# Reading an antibody interface with a DUF1272 protein, side chain by side chain

The target is a bacterial DUF1272 domain-containing protein. The site combines helical and loop residues, mixing acidic and basic side chains with hydrophobic ones.

Target sequence: MKKKISLQLLTQIGMLEIRPTCEHCNKALPYNSKEAMICTFECTFCKDCVDYVLQLVCPNCGGDFQPRPIRPSHLLSKYPVSAKTVYKPVNVEAHLKSINKT

Starting antibody Fv: VH: EVQLVQSGAEVKKPGSSVKVSCKASGGNFRFGHTSWVRQAPGQGLEWMGVIILNVDFINYAQKFQGRVTITADESTSTAYMELSSLRSEDTAVYYCARPEDYHTTTRYWGQGTLVTVSS VL: NFMLTQPHSVSESPGKTVTISCTRSSGDIDSDRLQWYQQRPGSAPTTVIYEGDKRFSGVPDRFSGSIDSSSNSASLTISGLKTEDEADYYCQSYDHSTRTHVFGGGTKLTVL

This is the structural model for those sequences.
Amino acid sequence: MKKKISLQLLTQIGMLEIRPTCEHCNKALPYNSKEAMICTFECTFCKDCVDYVLQLVCPNCGGDFQPRPIRPSHLLSKYPVSAKTVYKPVNVEAHLKSINKT
Amino acid sequence: EVQLVQSGAEVKKPGSSVKVSCKASGGNFRFGHTSWVRQAPGQGLEWMGVIILNVDFINYAQKFQGRVTITADESTSTAYMELSSLRSEDTAVYYCARPEDYHTTTRYWGQGTLVTVSS
Amino acid sequence: NFMLTQPHSVSESPGKTVTISCTRSSGDIDSDRLQWYQQRPGSAPTTVIYEGDKRFSGVPDRFSGSIDSSSNSASLTISGLKTEDEADYYCQSYDHSTRTHVFGGGTKLTVL
Repeated sequence: MKKKISLQLLTQIGMLEIRPTCEHCNKALPYNSKEAMICTFECTFCKDCVDYVLQLVCPNCGGDFQPRPIRPSHLLSKYPVSAKTVYKPVNVEAHLKSINKT
Repeated sequence: EVQLVQSGAEVKKPGSSVKVSCKASGGNFRFGHTSWVRQAPGQGLEWMGVIILNVDFINYAQKFQGRVTITADESTSTAYMELSSLRSEDTAVYYCARPEDYHTTTRYWGQGTLVTVSS
Repeated sequence: NFMLTQPHSVSESPGKTVTISCTRSSGDIDSDRLQWYQQRPGSAPTTVIYEGDKRFSGVPDRFSGSIDSSSNSASLTISGLKTEDEADYYCQSYDHSTRTHVFGGGTKLTVL
């Protein structure tokens, strides 16, 4: 048995959640988007929101952002993008205040 | 594919204002930045400011703060740049620029609008 | 608040390779937000490199970008120079502290 530890555990470890939209502005971020940004907990924003609204700080965890990797298209049938749609517009003044900016 | 068509050349007197338009066709105008960049004769590119409708953001280079106003009309897919209190140093070609869909980097440039400020 | 410094001009013969530098004065060079533009005489600029080293479709692969962290600079390299490459070249990056953009002073490339 080569590590049947489990398919559940393997899928949890290997599953980057590709969310279809920006959390702030609801812009579509398809799997091959070159503007999708994620934090360490995979909260997803477009790069314009990260740069111009969030000033590089995730409003949910306080961490930084990295470009979302693009899943190879041949893997999408087995590992589809997330159906999880998150729309939580950031209160910009509150966010900037919490990162010590006005 | 995005195409940007700007309003025609203008001749202005010192102290007046100019408003340059930039009509986008193709792409999704609500998303992505619209940037304004100018180039004085024989000089380099100079960033003036940006408007981004989907994130409700407008900002300007400090040099133009107080003299420049950038607006957009989503219903006509048209951005505008107005520069007031014109002086001879404002003689330049003014460009608008926009990204490709699903990018944040400028890809498409308007043809440029020459504004000449002379007495 | 940073500047991007480029050489004023460079020249090289057809078929050769030229490199144009872009040095950031303060703060670390940001490869994710660094672009190169080409402007031929009398024309609007065009984007040749984005995010430090990426090309849009239609840009020849003889154009390449690179980042050197130790010198805090970006480079545009054009191999196999052609007379049509004669243009002004600008680098550009984003200033997070002011939420504004900065252009380099531009480099005139002459192909002799």

All structures and binding effects here are computed, and none has been measured in an experiment. Antibody residues carry H: or L: for the heavy or light chain and are numbered sequentially along each, while target residues have no prefix. Each step is compared with the baseline, the best design so far.

## 1. What does H:I52→T + H:F57→G do?

Predicted binding is reduced. In the baseline, both CDR-H2 residues rest against target Y52, and H:I52 also meets D48. The variant has no reliable pose, so lost hydrophobic cover is only a plausible explanation.

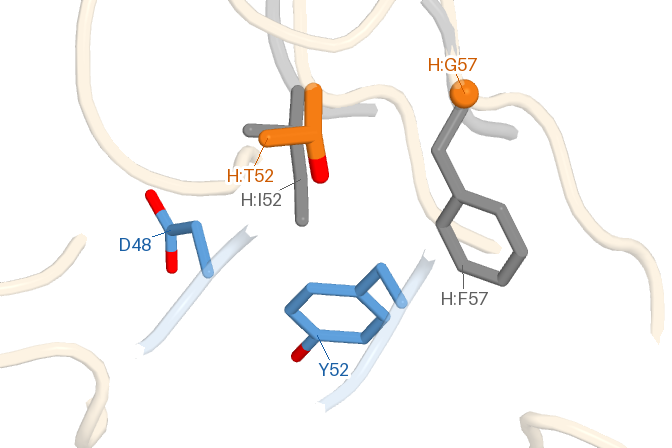
H:I52→T + H:F57→G beside target D48 and Y52, with old side chains in gray, new ones in orange and target residues in blue. Only one of the repeated predictions is pictured each time, with dashes for its possible hydrogen bonds; only those that persist from model to model count as bonds in the text.

## 2. How does L:Y94→T fare?

The calculation disfavors it. This CDR-L3 tyrosine lies against D51 and Y52 and hydrogen-bonds to the D51 backbone. Threonine is probably too short to replace the ring, though its placement is uncertain.

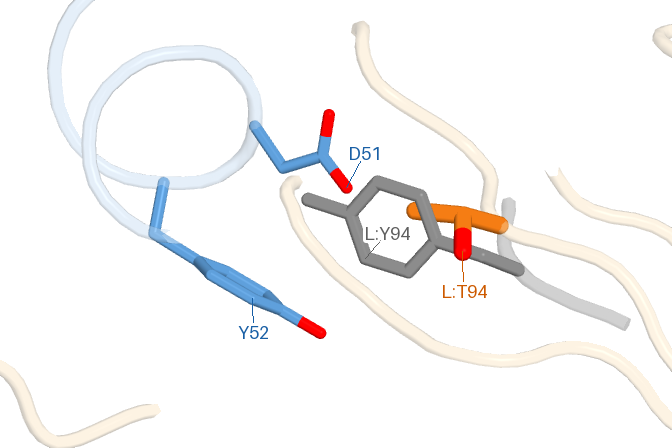
L:Y94→T with target D51 and Y52.

## 3. What happens with H:Y102→L?

The modelled interaction gets weaker. The CDR-H3 tyrosine contacts A28 and P30, and its backbone hydrogen-bonds to that of K34. Leucine could in principle keep that bond, but no dependable pose emerges to show what changes.

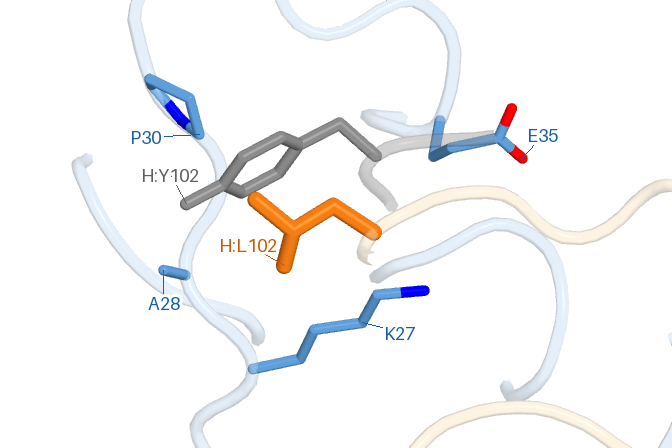
H:Y102→L near target K27, A28, P30 and E35.

## 4. What about L:Y94→F?

Predicted binding is greatly improved, and this becomes the baseline. Removing the hydroxyl gives up the bond to the D51 backbone, while the ring stays against D51 and Y52.

Elsewhere, salt bridges form between L:D32 and K47 and between L:R33 and D48, as CDR-H3 loses contacts with K34 and E35. The plain ring may let the light chain settle into better charge pairing.

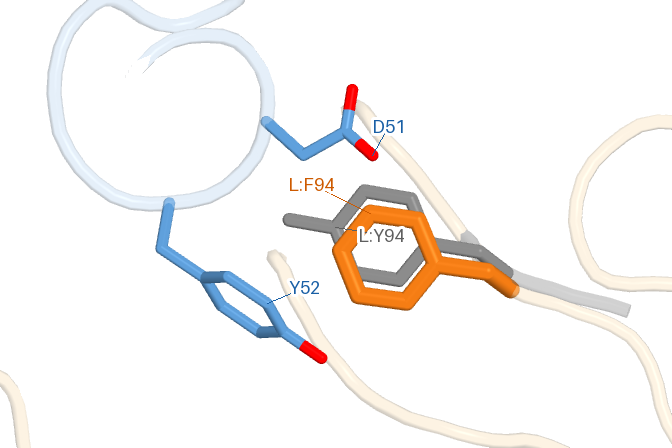
L:Y94→F beside target D51 and Y52.

## 5. What follows from L:D32→E + L:R33→N?

The modelled interface deteriorates sharply. In CDR-L1, the longer glutamate touches P67 in place of bridging to K47. Asparagine hydrogen-bonds to K47 but lacks arginine's salt bridges to D48 and D51 and its bond to Y52. CDR-H3 regains contacts with K34 and E35, apparently too little compensation.

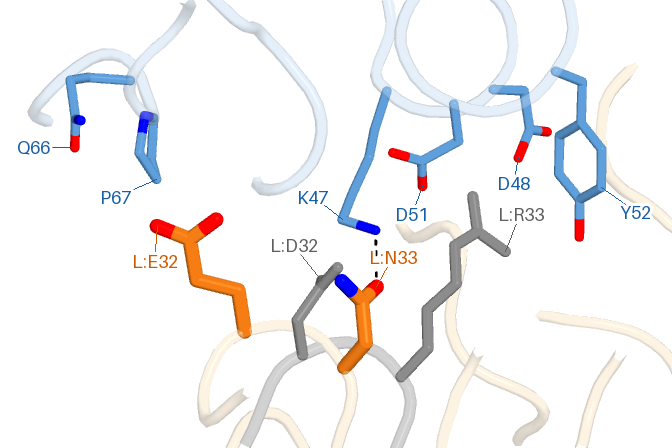
L:D32→E + L:R33→N among target K47, D48, D51, Y52 and P67.

## 6. How does L:H101→Y affect the interface?

It is computed to be highly unfavorable. The CDR-L3 histidine hydrogen-bonds to Y52, whereas tyrosine only grazes it, and L:R33 also stops packing against Y52. The larger ring likely disturbs a closely fitted polar contact.

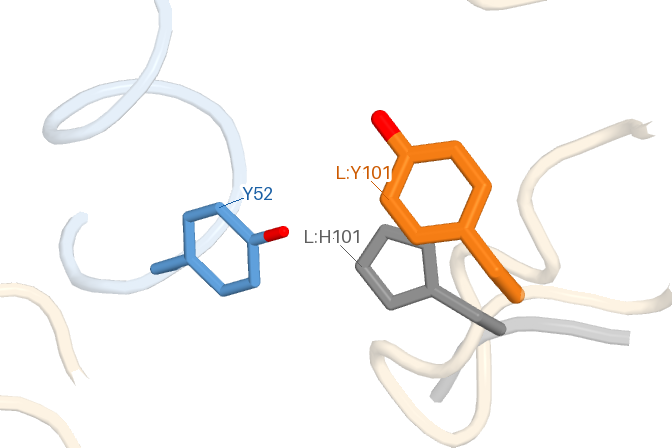
L:H101→Y next to target Y52.

## 7. What comes of H:T104→S + L:R33→S?

Predicted binding is much reduced. H:S104 keeps threonine's contact with K47, but L:S33 makes no lasting contact where arginine reached K47, D48, D51 and Y52. That points toward the lost arginine, although the substitutions are not tested separately.

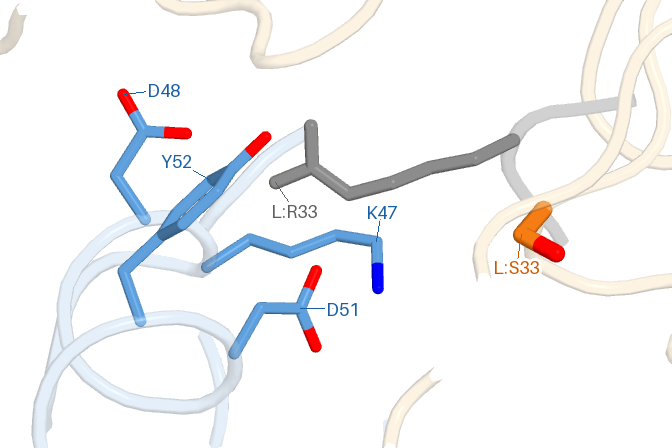
L:R33→S with target K47, D48, D51 and Y52.

## 8. How does L:R33→Y + L:R99→F compare?

The pair is strongly disfavored by the calculation. It removes the charge that pairs with D48 and D51, along with a CDR-L3 arginine that leans on Y52 and bonds to its backbone. Neutral rings cannot form salt bridges, but where these would sit is unresolved.

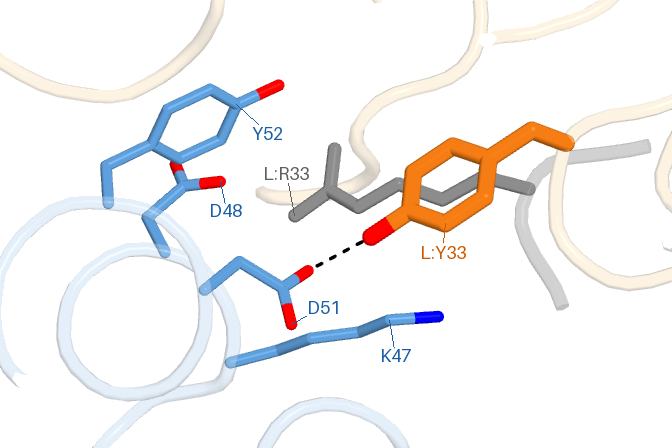
L:R33→Y near target K47, D48, D51 and Y52.

## 9. What is the effect of H:F57→I + L:F94→E?

The modelled interaction gets far weaker. Both original rings touch Y52, and L:F94 also meets D51. Losing aromatic surface and putting an acid near D51 could each hurt, though there is no trustworthy pose to confirm either.

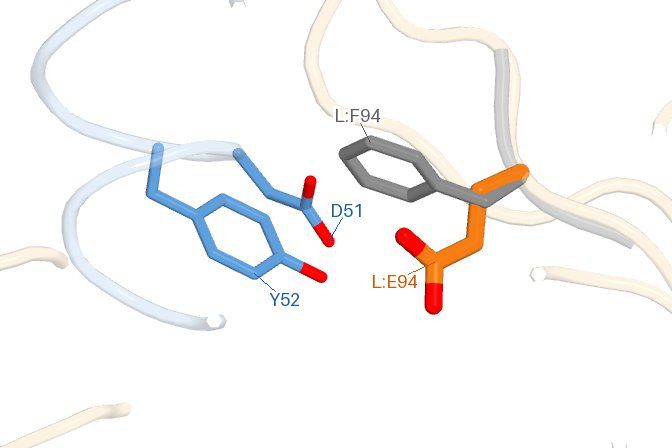
L:F94→E beside target D51 and Y52.

## 10. Where does H:V55→I + L:S97→Q lead?

The modelled interface improves, and both substitutions are carried forward. In CDR-H2, isoleucine retains valine's contacts with C25, C49 and V53 and extends to D48 and Y52. L:Q97 makes the same backbone hydrogen bond to Q55 as serine. Fuller packing is the likelier cause, but this step cannot isolate it.

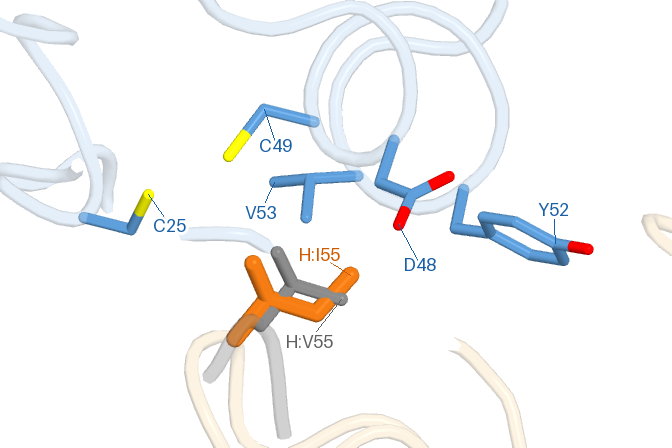
H:V55→I among target C25, D48, C49, Y52 and V53.

## 11. What does H:Y102→G + H:H103→L change?

The pair is favored by the calculation and joins the baseline. Before the change, H:Y102 only brushes E35 and H:H103 has no stable partner. Afterward, glycine lightly touches K34 and E35, while leucine rests against K34. A more flexible backbone may help leucine reach the lysine, whose side chain is largely hydrocarbon.

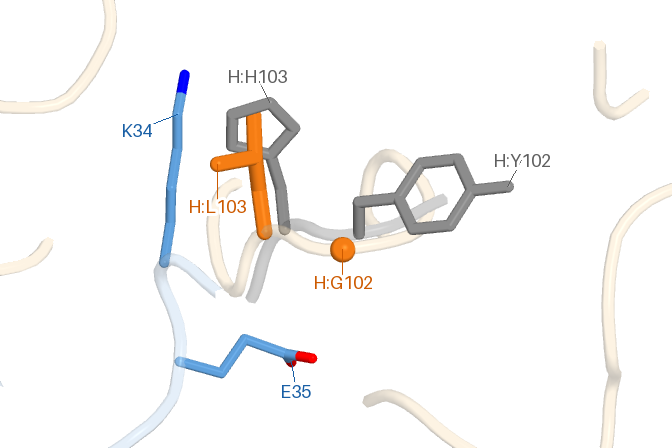
H:Y102→G + H:H103→L with target K34 and E35.

## 12. How does H:I55→V + L:D32→L turn out?

Predicted binding is reduced. Valine touches only C49, where isoleucine meets C25, D48, Y52 and V53. L:L32 trades the K47 salt bridge for a backbone hydrogen bond and contact with P67. L:E51 now pairs with K47, but L:R33 loses its hold on D48 and Y52, suggesting a cost beyond the substituted positions.

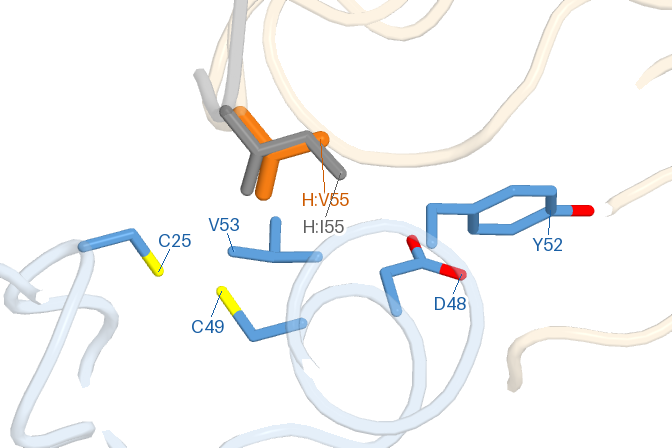
H:I55→V near target C25, D48, C49, Y52 and V53.

## 13. What results from H:L103→N + L:R33→S?

The modelled interaction weakens. Leucine's packing against K34 gives way to a glancing contact between asparagine and E35. Serine again fails to replace arginine's bonds to D48, D51 and Y52. Either loss could contribute.

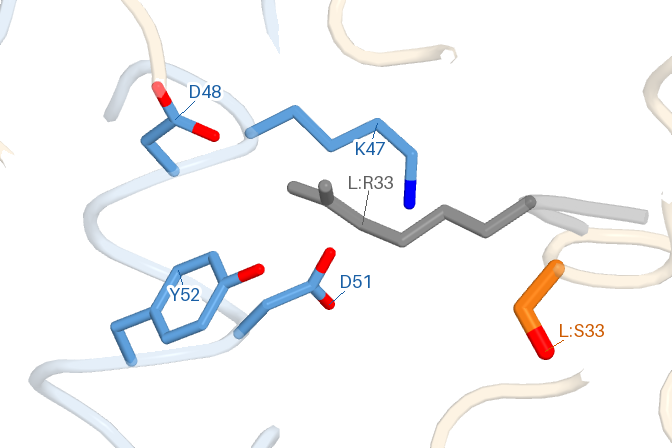
L:R33→S beside target K47, D48, D51 and Y52.

## 14. What does the calculation make of H:G102→V?

It is computed to be unfavorable. Glycine skims K34 and E35 and valine skims only E35, so the contacts explain little. A branched side chain may restrict the shape of the loop.

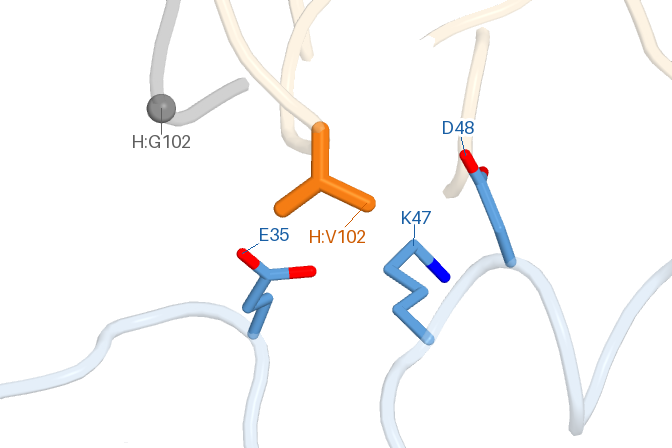
H:G102→V near target E35, K47 and D48, with the old binder laid onto the new pose.

## 15. How does H:T104→Y play out?

Predicted binding is essentially unchanged, so threonine stays. Both side chains lie against K47, and the ring finds no new partner. L:R33 loses its hydrogen bond to Y52 without an evident net cost.

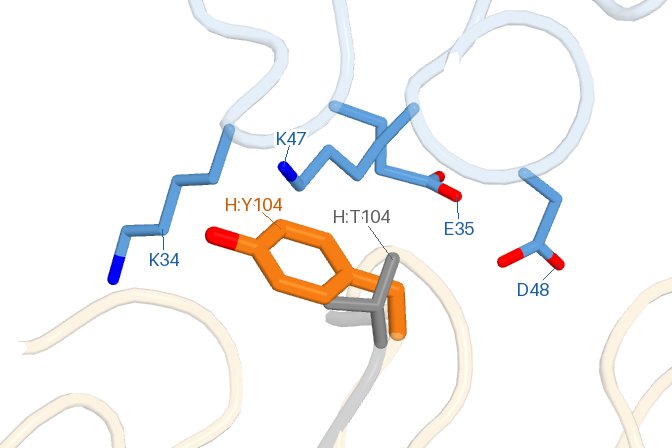
H:T104→Y among target K34, E35, K47 and D48.

## 16. What happens with H:I55→L + H:G102→L?

The modelled interface deteriorates markedly. H:L55 gains C49 but loses Y52, and H:L102 forms backbone hydrogen bonds with K34 and E35. Although L:E51 pairs with K47, the salt bridges from L:D32 to K47 and from L:R33 to D48 disappear. As in step 5, closer contact with the K34 loop seems a poor exchange for those bridges.

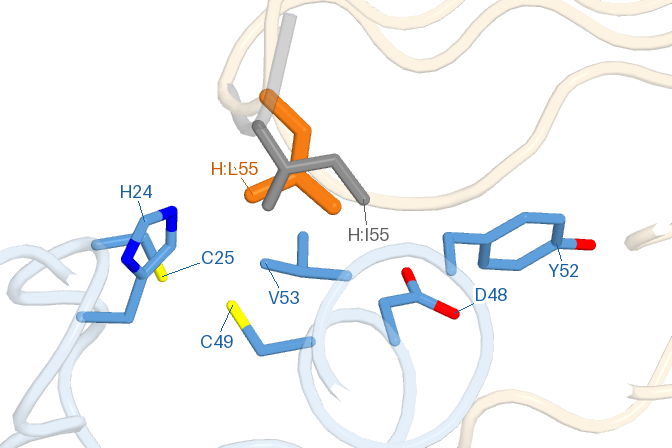
H:I55→L with target C25, D48, C49, Y52 and V53.

## 17. How does L:R33→W + L:F94→W fare?

The calculation heavily disfavors it. L:W33 touches D51 and Y52 but cannot form arginine's salt bridges, and L:W94 keeps Y52 while losing D51. L:D32 also loses its bridge to K47, and L:R99 no longer rests on Y52. Added bulk appears unable to stand in for matched charges.

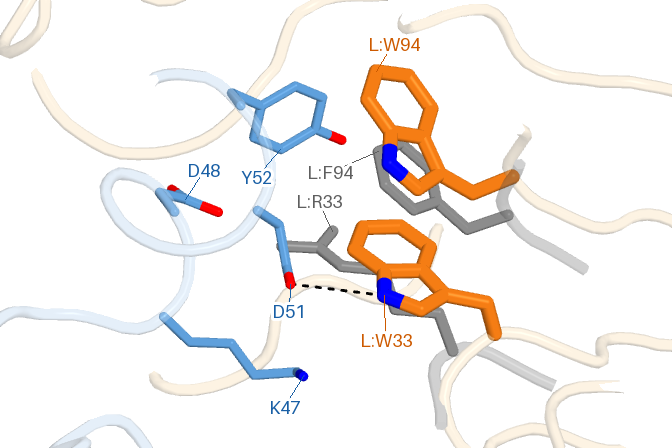
L:R33→W + L:F94→W near target K47, D48, D51 and Y52.

## What this target wants from a binder

The best design is the baseline from step 11, carrying H:V55→I + H:Y102→G + H:H103→L + L:Y94→F + L:S97→Q. Its interface is modelled with confidence, and its predicted binding is greatly improved over the start.

Final sequence: VH: EVQLVQSGAEVKKPGSSVKVSCKASGGNFRFGHTSWVRQAPGQGLEWMGVIILNIDFINYAQKFQGRVTITADESTSTAYMELSSLRSEDTAVYYCARPEDGLTTTRYWGQGTLVTVSS VL: NFMLTQPHSVSESPGKTVTISCTRSSGDIDSDRLQWYQQRPGSAPTTVIYEGDKRFSGVPDRFSGSIDSSSNSASLTISGLKTEDEADYYCQSFDHQTRTHVFGGGTKLTVL

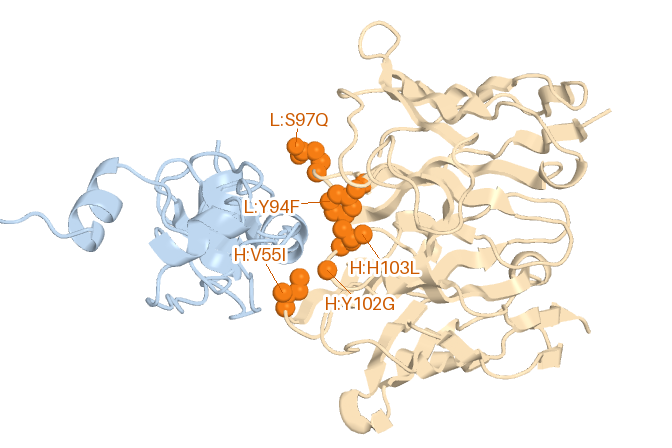
The whole final complex, with the target in pale blue, the binder in pale orange and side chains that differ from the start as orange spheres.

The predictions favor surrounding target Y52 with hydrophobic side chains from H:I52, H:I55, H:F57 and L:F94, supported by hydrogen bonds from L:H101 and L:R99. The clearest single preferences are L:F94 and L:H101, each well ahead of tyrosine in the calculation.

They also favor complementary charges along the target helix, with L:R33 facing D48 and D51 and L:D32 facing K47. Every variant lacking either residue is disfavored, though each carries a second substitution. In CDR-H3, the preferred arrangement is flexible H:G102 beside hydrophobic H:L103, which meets K34, while H:T104 tolerates tyrosine.

The modelled results argue against stripping the rings around Y52, swapping the charged CDR-L1 residues for neutral ones, or gaining contact with the K34 loop at the expense of the salt bridges to the helix.